Designing a minibinder for the ribonuclease P protein

A surface rich in lysine and arginine poses a chemical problem: a binder must accommodate flexible positive charges while covering the nonpolar patches between them. Here that surface belongs to the ribonuclease P protein component from Alphaproteobacteria.

Target sequence: MTRRTDIARLRKRRDFLAAAGGRKWAAMSLVLQARERADEDEPRVGFTVTKKVGGAVVRNRARRRLKAAASEILPLAAKQGYDYVLVGRASTLTRAWPDLLDDLRAAMTKVHGAKPHGSQRPARGRPSQRITEGQPSSGGKEDTSHG

Starting 77-residue binder: EDLYEEAMRIYEEYLELIRRDPDARYSEEAFNLLVRAYSLFTEYYERYKASGGGSDPELDRLFRRFREIYFDFLDPD

Computed backbone of the complex, before any changes:
Amino acid sequence: MTRRTDIARLRKRRDFLAAAGGRKWAAMSLVLQARERADEDEPRVGFTVTKKVGGAVVRNRARRRLKAAASEILPLAAKQGYDYVLVGRASTLTRAWPDLLDDLRAAMTKVHGAKPHGSQRPARGRPSQRITEGQPSSGGKEDTSHG
Amino acid sequence: EDLYEEAMRIYEEYLELIRRDPDARYSEEAFNLLVRAYSLFTEYYERYKASGGGSDPELDRLFRRFREIYFDFLDPD
Repeated sequence: MTRRTDIARLRKRRDFLAAAGGRKWAAMSLVLQARERADEDEPRVGFTVTKKVGGAVVRNRARRRLKAAASEILPLAAKQGYDYVLVGRASTLTRAWPDLLDDLRAAMTKVHGAKPHGSQRPARGRPSQRITEGQPSSGGKEDTSHG
Repeated sequence: EDLYEEAMRIYEEYLELIRRDPDARYSEEAFNLLVRAYSLFTEYYERYKASGGGSDPELDRLFRRFREIYFDFLDPD
């Protein structure tokens, strides 16, 4: 039986940023992000790639592969009220097609299934913790010292 | 298991990797470490909020910082 034809698309940078804060599952050929919205409207899907994937032609090819995989998997697996983002990576381009589909199926199960460890345990109270925040620039490195 | 402690341990691995090798900044290894750390932190953060712990501005800032670092790996549209 054919599901609805297309899943609505994420378009705004703000929605991609919000989805980046959702649940994430890293498969061999992609990372899947899933974010529960406050509504129960139809699911939406977005596509992006990591910067290291390559130039524009290469990145567009990765996105096209992910769009095709999403068209196969998400109509049956996506849930109302959710935004999904498929993140392409270098292996997105070279993963055999059946394996890419299996990666996405497994990722959908993981982001919606039982939580990883701690899912049934209450979180501890917040630990007192100093963390190295703001390191995207030093970690992102502009002028990271090597050495 | 302590989600917060594990997330921070893996995040330290990420920081050490890119400190040692600037060419690793956007590498697949760095991305994998960051995704693992951020995923664990996200679960801690959501459970902390759900437990009725109230607003915690420091955790909110840390969550936004993780999101910013992770999003910087992606091709910004």

Every structure and effect described comes from computational prediction, not measurement. Each variant mutates the running best, initially the starting binder. Residues are the binder's unless marked as the target's.

1. Problem: With threonine in place of Pro22, aspartate in place of both Glu28 and Tyr38, and glutamine in place of Tyr44, does the predicted hold change? Solution: Yes, it weakens greatly. In helix 2, Asp28 keeps the salt bridge to target Arg89, Asp38 trades packing on target Ala20 and Gly21 for a bridge to target Lys24, and Gln44 loses a hydrogen bond to target Gly125. The pose shifts, and no single mutation can be blamed.

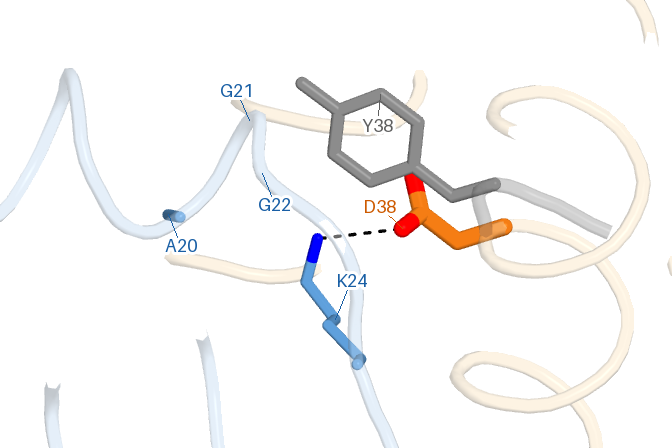
Aspartate (orange) in place of Tyr38 (gray), with target Ala20, Gly21 and Lys24 (blue). These views use one predicted model apiece and draw its polar contacts as dashes; the discussion ignores those that don't recur across predictions.

2. Problem: Up, down or flat: predicted binding with tyrosine in place of Glu28 and isoleucine in place of Tyr70? Solution: Far down, with no reliable pose. Tyrosine lacks the charge that pairs with target Arg89, and isoleucine cannot reproduce helix 3's hydrogen bond to target Gln33. Either may matter.

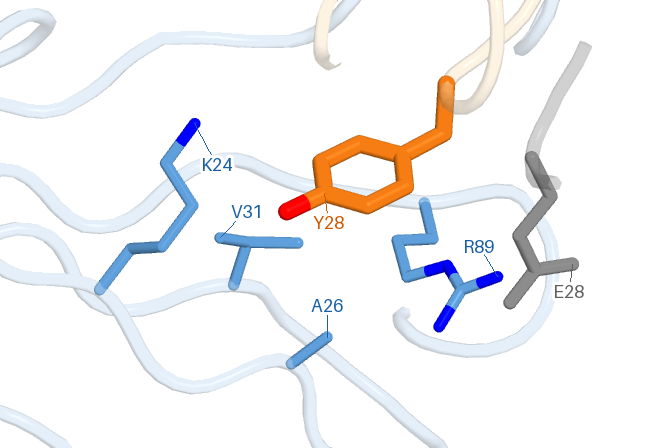
Tyrosine in place of Glu28, with target Val31 and Arg89.

3. Problem: Do glutamine in place of Arg20, lysine in place of both Arg67 and Leu74, and phenylalanine in place of Asp72 cost any predicted binding? Solution: Yes, a great deal, and the binder's placement becomes uncertain. Plausible causes are removing Asp72's salt bridge to target Lys51 and putting a charge where Leu74 rests against target Thr48 and Thr50.

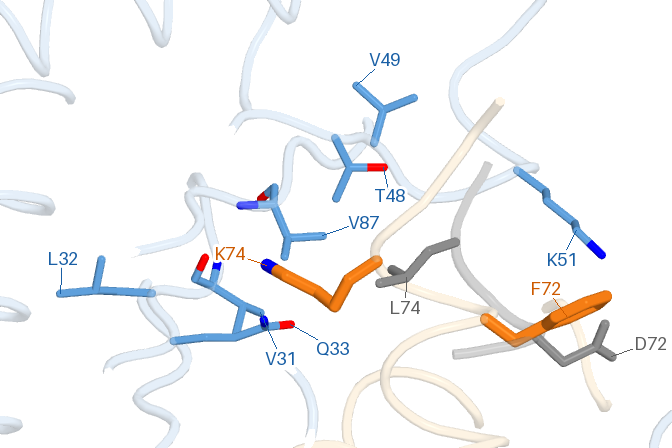
Phenylalanine in place of Asp72 and lysine in place of Leu74, overlaid on the earlier pose with target Thr48 and Lys51.

4. Problem: With asparagine in place of Tyr38, leucine in place of Tyr44 and tryptophan in place of Tyr48, does the modelled grip differ? Solution: Yes, it is much weaker. No dependable structure emerges, but helix 2 may miss Tyr38's packing around target Lys24 or Tyr44's hydrogen bond to target Gly125.

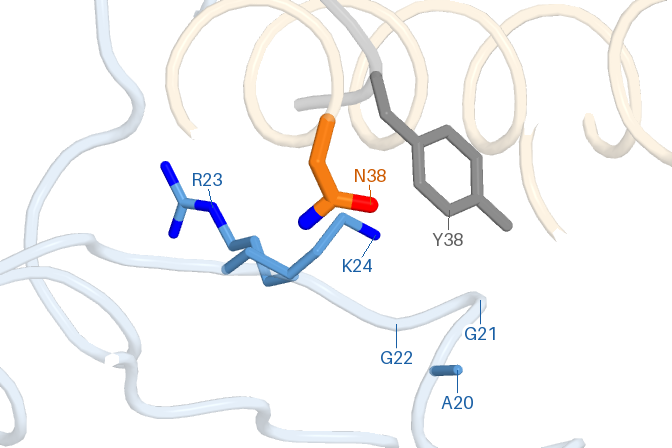
Asparagine in place of Tyr38, overlaid on the earlier pose with target Gly21 and Lys24.

5. Problem: Up, down or flat: expected binding with glutamine in place of Arg47, methionine in place of Phe73 and glutamate in place of Asp75? Solution: Up, making this the running best. In a shifted pose, Gln47 moves from target Ala123 to Ser119, and Met73 keeps the backbone pairing with target Lys51. Glu75, in the binder's tail, loses the salt bridge to target Arg59 but adds a backbone hydrogen bond to target Thr48 and packing against target Val49 and Lys51. Its extra reach may help, though the mutations share the credit.

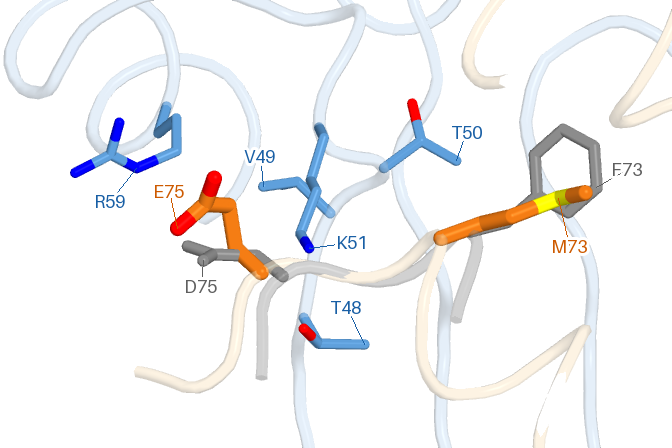
Glutamate in place of Asp75 and methionine in place of Phe73, with target Thr48, Lys51 and Arg59.

6. Problem: Do leucine in place of Phe31, glutamine in place of Tyr44, alanine in place of Asp56 and glycine in place of Glu75 cost any computed binding? Solution: Yes, much is lost, and the pose is unresolved. Leucine may underfill Phe31's place against target Val31, Thr50 and Arg89, while glycine may loosen the tail beside target Val49.

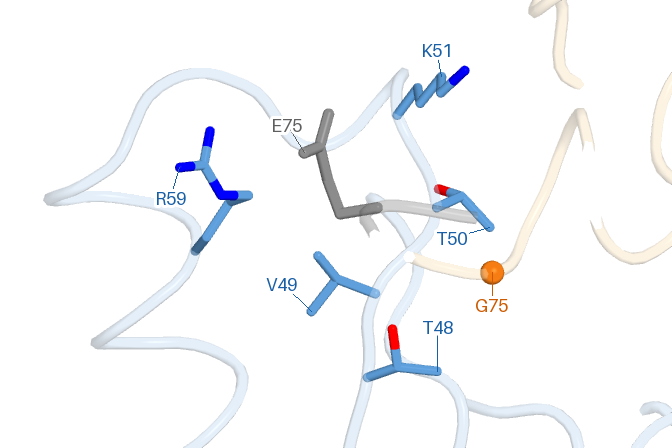
Glycine in place of Glu75, overlaid on the earlier pose with target Val49 and Arg59.

7. Problem: With proline in place of Asp56, isoleucine in place of Phe63, valine in place of Leu74 and alanine in place of Pro76, does the predicted hold change? Solution: Not really, so the running best stays. In a different pose, the smaller Ile63 and Val74 lose target Gly21 and Thr50 respectively, while Ala76 meets target Phe16, perhaps compensating.

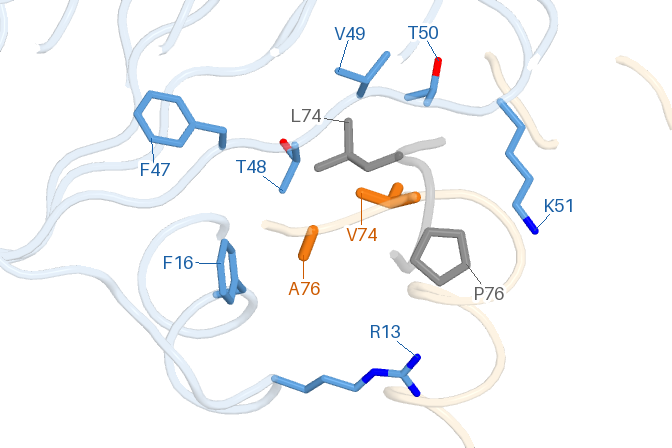
Valine in place of Leu74 and alanine in place of Pro76, with target Phe16, Thr48 and Thr50.

8. Problem: Up, down or flat: modelled binding with phenylalanine in place of both Leu3 and Tyr44, isoleucine in place of Asp56 and serine in place of Asp77? Solution: Sharply down. Ser77 gains contact with target Phe16, while Phe44 leaves target Pro127 as the pose shifts. These small changes hardly explain the drop.

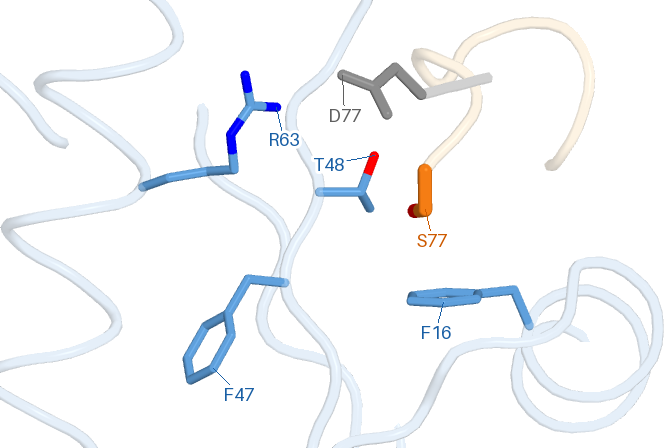
Serine in place of Asp77, with target Phe16 and Arg63.

9. Problem: Do glutamate in place of Tyr4 and aspartate in place of Glu28 cost any predicted binding? Solution: Yes, a lot. Position 4, in helix 1, loses only a glancing contact with target Pro127, but Asp28 loses the salt bridge to target Arg89. The shorter acid does form that bridge in variant 1, so it may simply reach less reliably.

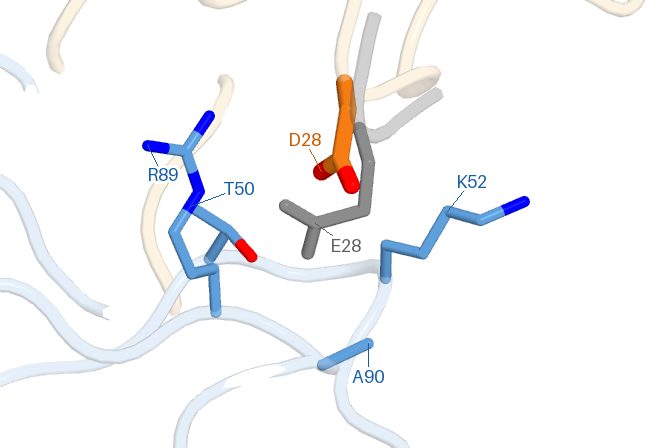
Aspartate in place of Glu28, with target Arg89 and Ala90.

10. Problem: With glutamine in place of Tyr44, leucine in place of Tyr48 and isoleucine in place of Arg67, is the expected hold different? Solution: Yes, far weaker. Beforehand, Tyr44 touches target Pro127 and Arg67 touches target Leu17. Without a trustworthy new pose, the cause stays open.

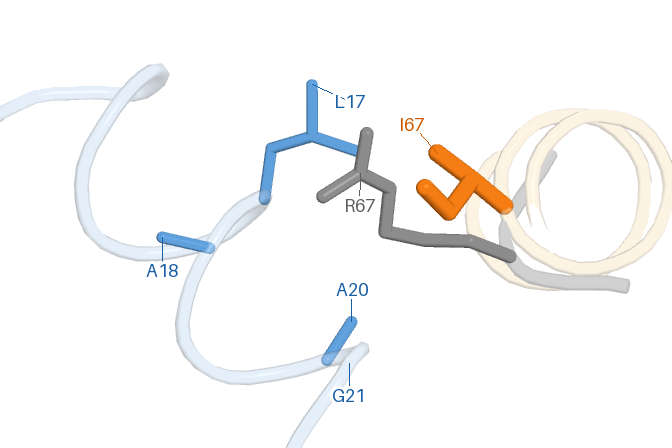
Isoleucine in place of Arg67, overlaid on the earlier pose with target Leu17 and Ala20.

11. Problem: Up, down or flat: predicted binding with arginine in place of Glu6 and glutamine in place of Asp77? Solution: Up, and both mutations carry forward. Where Asp77 only grazes target Arg63, Gln77 lies against target Phe16 and hydrogen-bonds to the backbone of target Phe47. A longer, neutral amide seems to suit this spot. Arg6 makes no lasting contact, but the pose shifts and it may contribute indirectly.

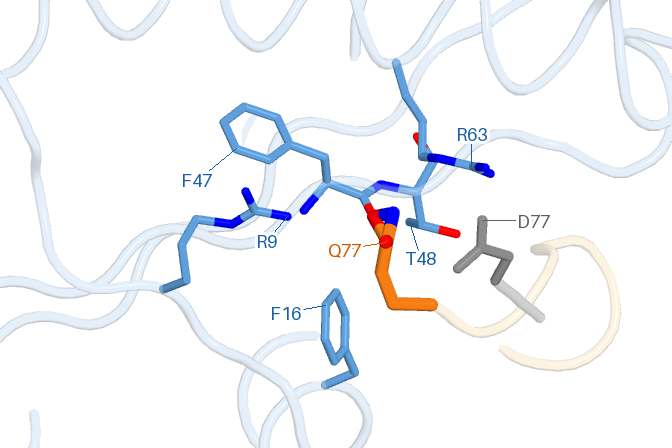
Glutamine in place of Asp77, with target Phe16, Phe47 and Arg63.

12. Problem: Do tyrosine in place of Leu3, phenylalanine in place of Tyr26 and lysine in place of Glu28 cost any modelled binding? Solution: Yes, the loss is large, with no clear pose. Lysine probably repels target Arg89, Glu28's partner, although Leu3's contact with target Pro116 and Tyr26's with target Lys51 may also suffer.

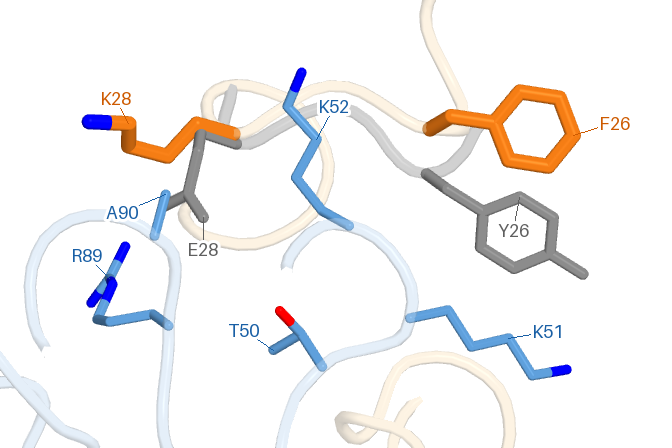
Lysine in place of Glu28 and phenylalanine in place of Tyr26, overlaid on the earlier pose with target Lys51 and Arg89.

13. Problem: With glutamate in place of Met8 and valine in place of Tyr44, does the computed grip change? Solution: Yes, it loosens greatly. Direct contacts explain little: Met8 has no steady partner, and Tyr44 only brushes target Arg121 and Pro122. Valine, a poor helix former, may disturb helix 2. The pose shifts, separating Leu74 from target Val87 and breaking Glu75's hydrogen bond to target Thr48.

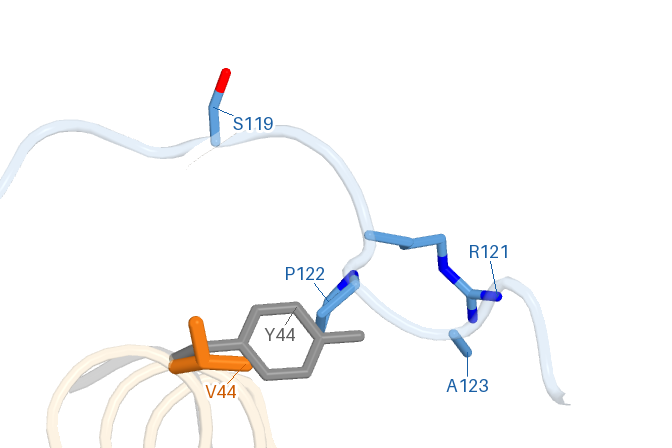
Valine in place of Tyr44, with target Arg121 and Pro122.

14. Problem: Up, down or flat: expected binding with tyrosine in place of Leu3, asparagine in place of Arg36, serine in place of Tyr38 and histidine in place of Phe63? Solution: Up, giving a new running best. Ser38 exchanges packing on target Lys24 for a hydrogen bond, and His63 adds one to the backbone of target Gly21, which phenylalanine's ring cannot do. Tyr3 only skims target Pro116, and Asn36 has no steady partner. The shifted pose also brings Tyr11 and Ile18 against target Ile131 and Pro136, so several changes may contribute.

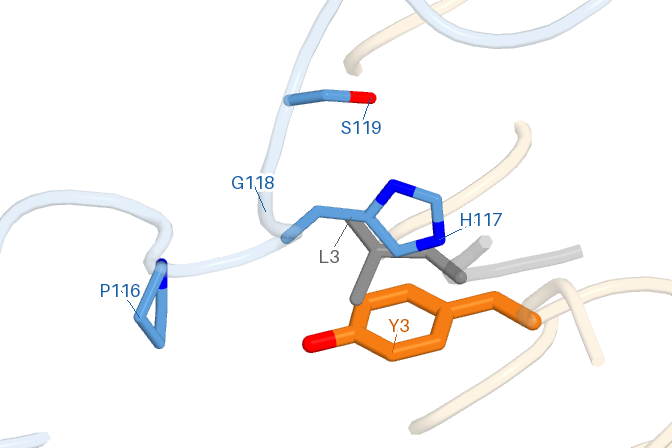
Tyrosine in place of Leu3, with target Pro116 and Gly118.

15. Problem: Do glutamate in place of Ser51 and tyrosine in place of both Arg67 and Phe71 cost any predicted binding? Solution: No, it holds level, and the running best stays. Tyr67 covers target Leu17, Ala20 and Gly21 as arginine does, suggesting that packing matters more than charge here. Tyr71 loses target Arg13 but keeps its nonpolar neighbours, while Glu51 eases away from target Pro122.

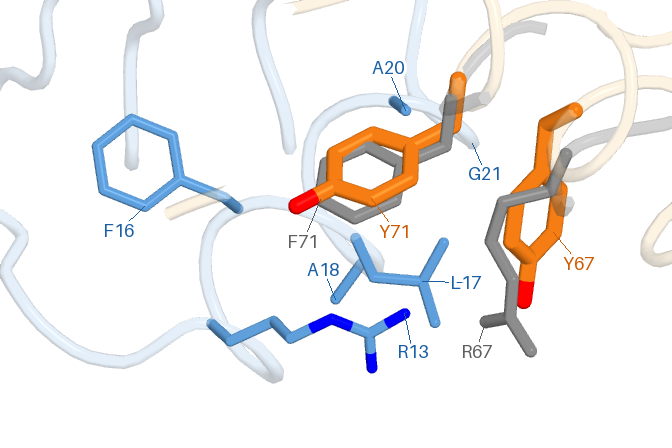
Tyrosines in place of Phe71 and Arg67, with target Phe16, Leu17 and Ala20.

16. Problem: With alanine in place of Ser39, isoleucine in place of Leu59 and tyrosine in place of Phe71, does the modelled hold differ? Solution: Not really, and nothing carries forward. Ala39 trades a hydrogen bond to target Lys24 for packing, and Ile59 leaves target Gly125. Tyr71 again covers target Phe16, Leu17 and Ala20, so either ring appears adequate.

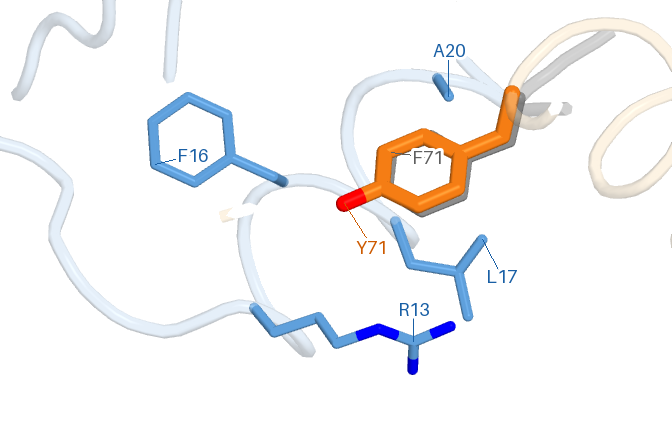
Tyrosine in place of Phe71, with target Arg13, Phe16 and Leu17.

17. Problem: Up, down or flat: computed binding with glutamine in place of Tyr4, tyrosine in place of both Arg19 and Glu43, and threonine in place of Ile69? Solution: Flat, leaving the running best unchanged. Tyr4's hydrogen bond to target Arg126 and Glu43's salt bridge to target Arg23 disappear. Tyr43 instead engages target Ala114 and Pro116 in a shifted pose, possibly offsetting the losses.

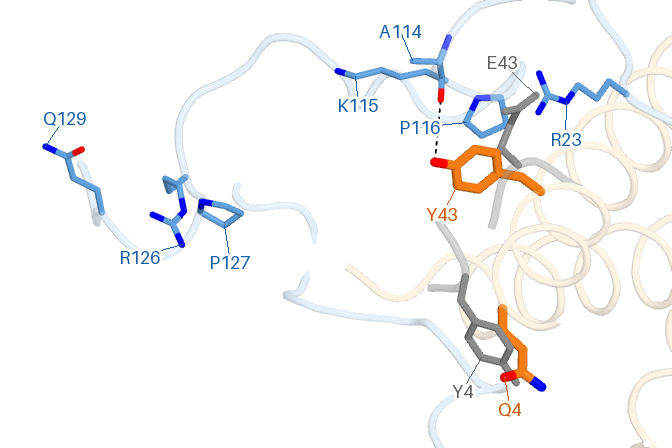
Tyrosine in place of Glu43 and glutamine in place of Tyr4, with target Arg23, Pro116 and Arg126.

18. Problem: Do arginine in place of Glu28 and glutamate in place of Met73 cost any expected binding? Solution: Yes, a great deal. Glu73 preserves the backbone pairing with target Lys51, but Arg28 puts a positive charge beside target Arg89. Turning a salt bridge into repulsion is the likelier cause.

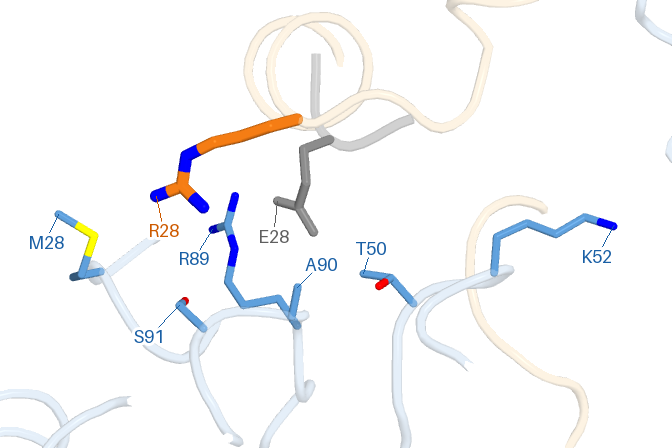
Arginine in place of Glu28, with target Arg89 and Ala90.

19. Problem: With glutamate in place of Gln47, phenylalanine in place of His63 and leucine in place of Arg67, does the predicted hold change? Solution: Not really, so these are not kept. Glu47 moves from target His117 and Pro122 to target Gln120 and Arg121, and Leu67 preserves arginine's packing. Phe63 gives up the hydrogen bond to target Gly21, suggesting that it is dispensable.

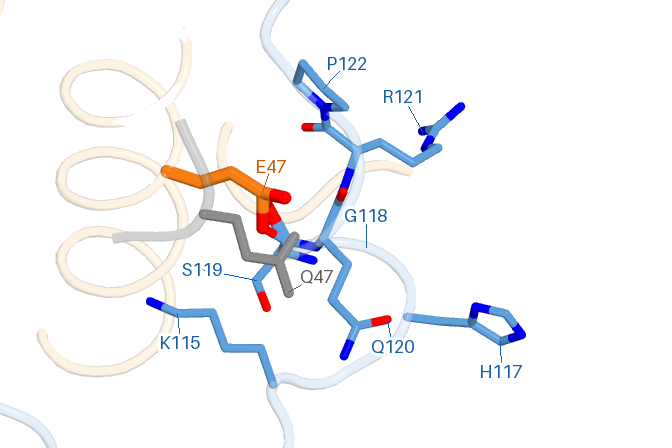
Glutamate in place of Gln47, with target His117, Gln120 and Arg121.

The overall best is variant 14, which includes the mutations of variants 5 and 11. It has a confidently modelled interface and is predicted to bind far better than the start.

Final sequence: EDYYERAMRIYEEYLELIRRDPDARYSEEAFNLLVNASSLFTEYYEQYKASGGGSDPELDRLHRRFREIYFDMLEPQ

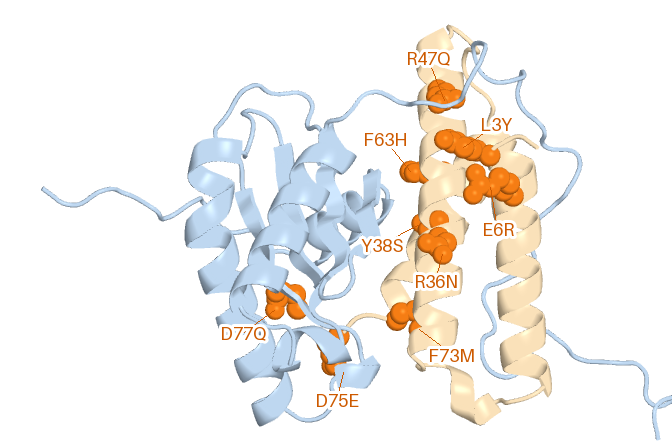
The final complex, with the target pale blue, the binder pale orange and side chains that differ from the start as orange spheres.

Because mutations always come in groups here, what this target wants at each position is an inference. On helix 2, the predictions favor glutamate at 28 facing target Arg89, and tyrosine at 44. Every variant replacing either fares far worse, although Tyr44's changing contacts leave its role unclear. The best design also retains the rings of Phe31 against target Val31 and Tyr70 beside target Gln33. The patch around target Leu17 accepts phenylalanine or tyrosine at 71, and arginine, tyrosine or leucine at 67.

At the binder's C-terminal end, the predictions favor hydrogen bonds along target Phe47 to Lys51, with acids at 72 and 75, a nonpolar side chain at 74 and glutamine at 77. They argue against shortening Glu28 or reversing its charge, and, less certainly, against lysine at 74 or glycine at 75.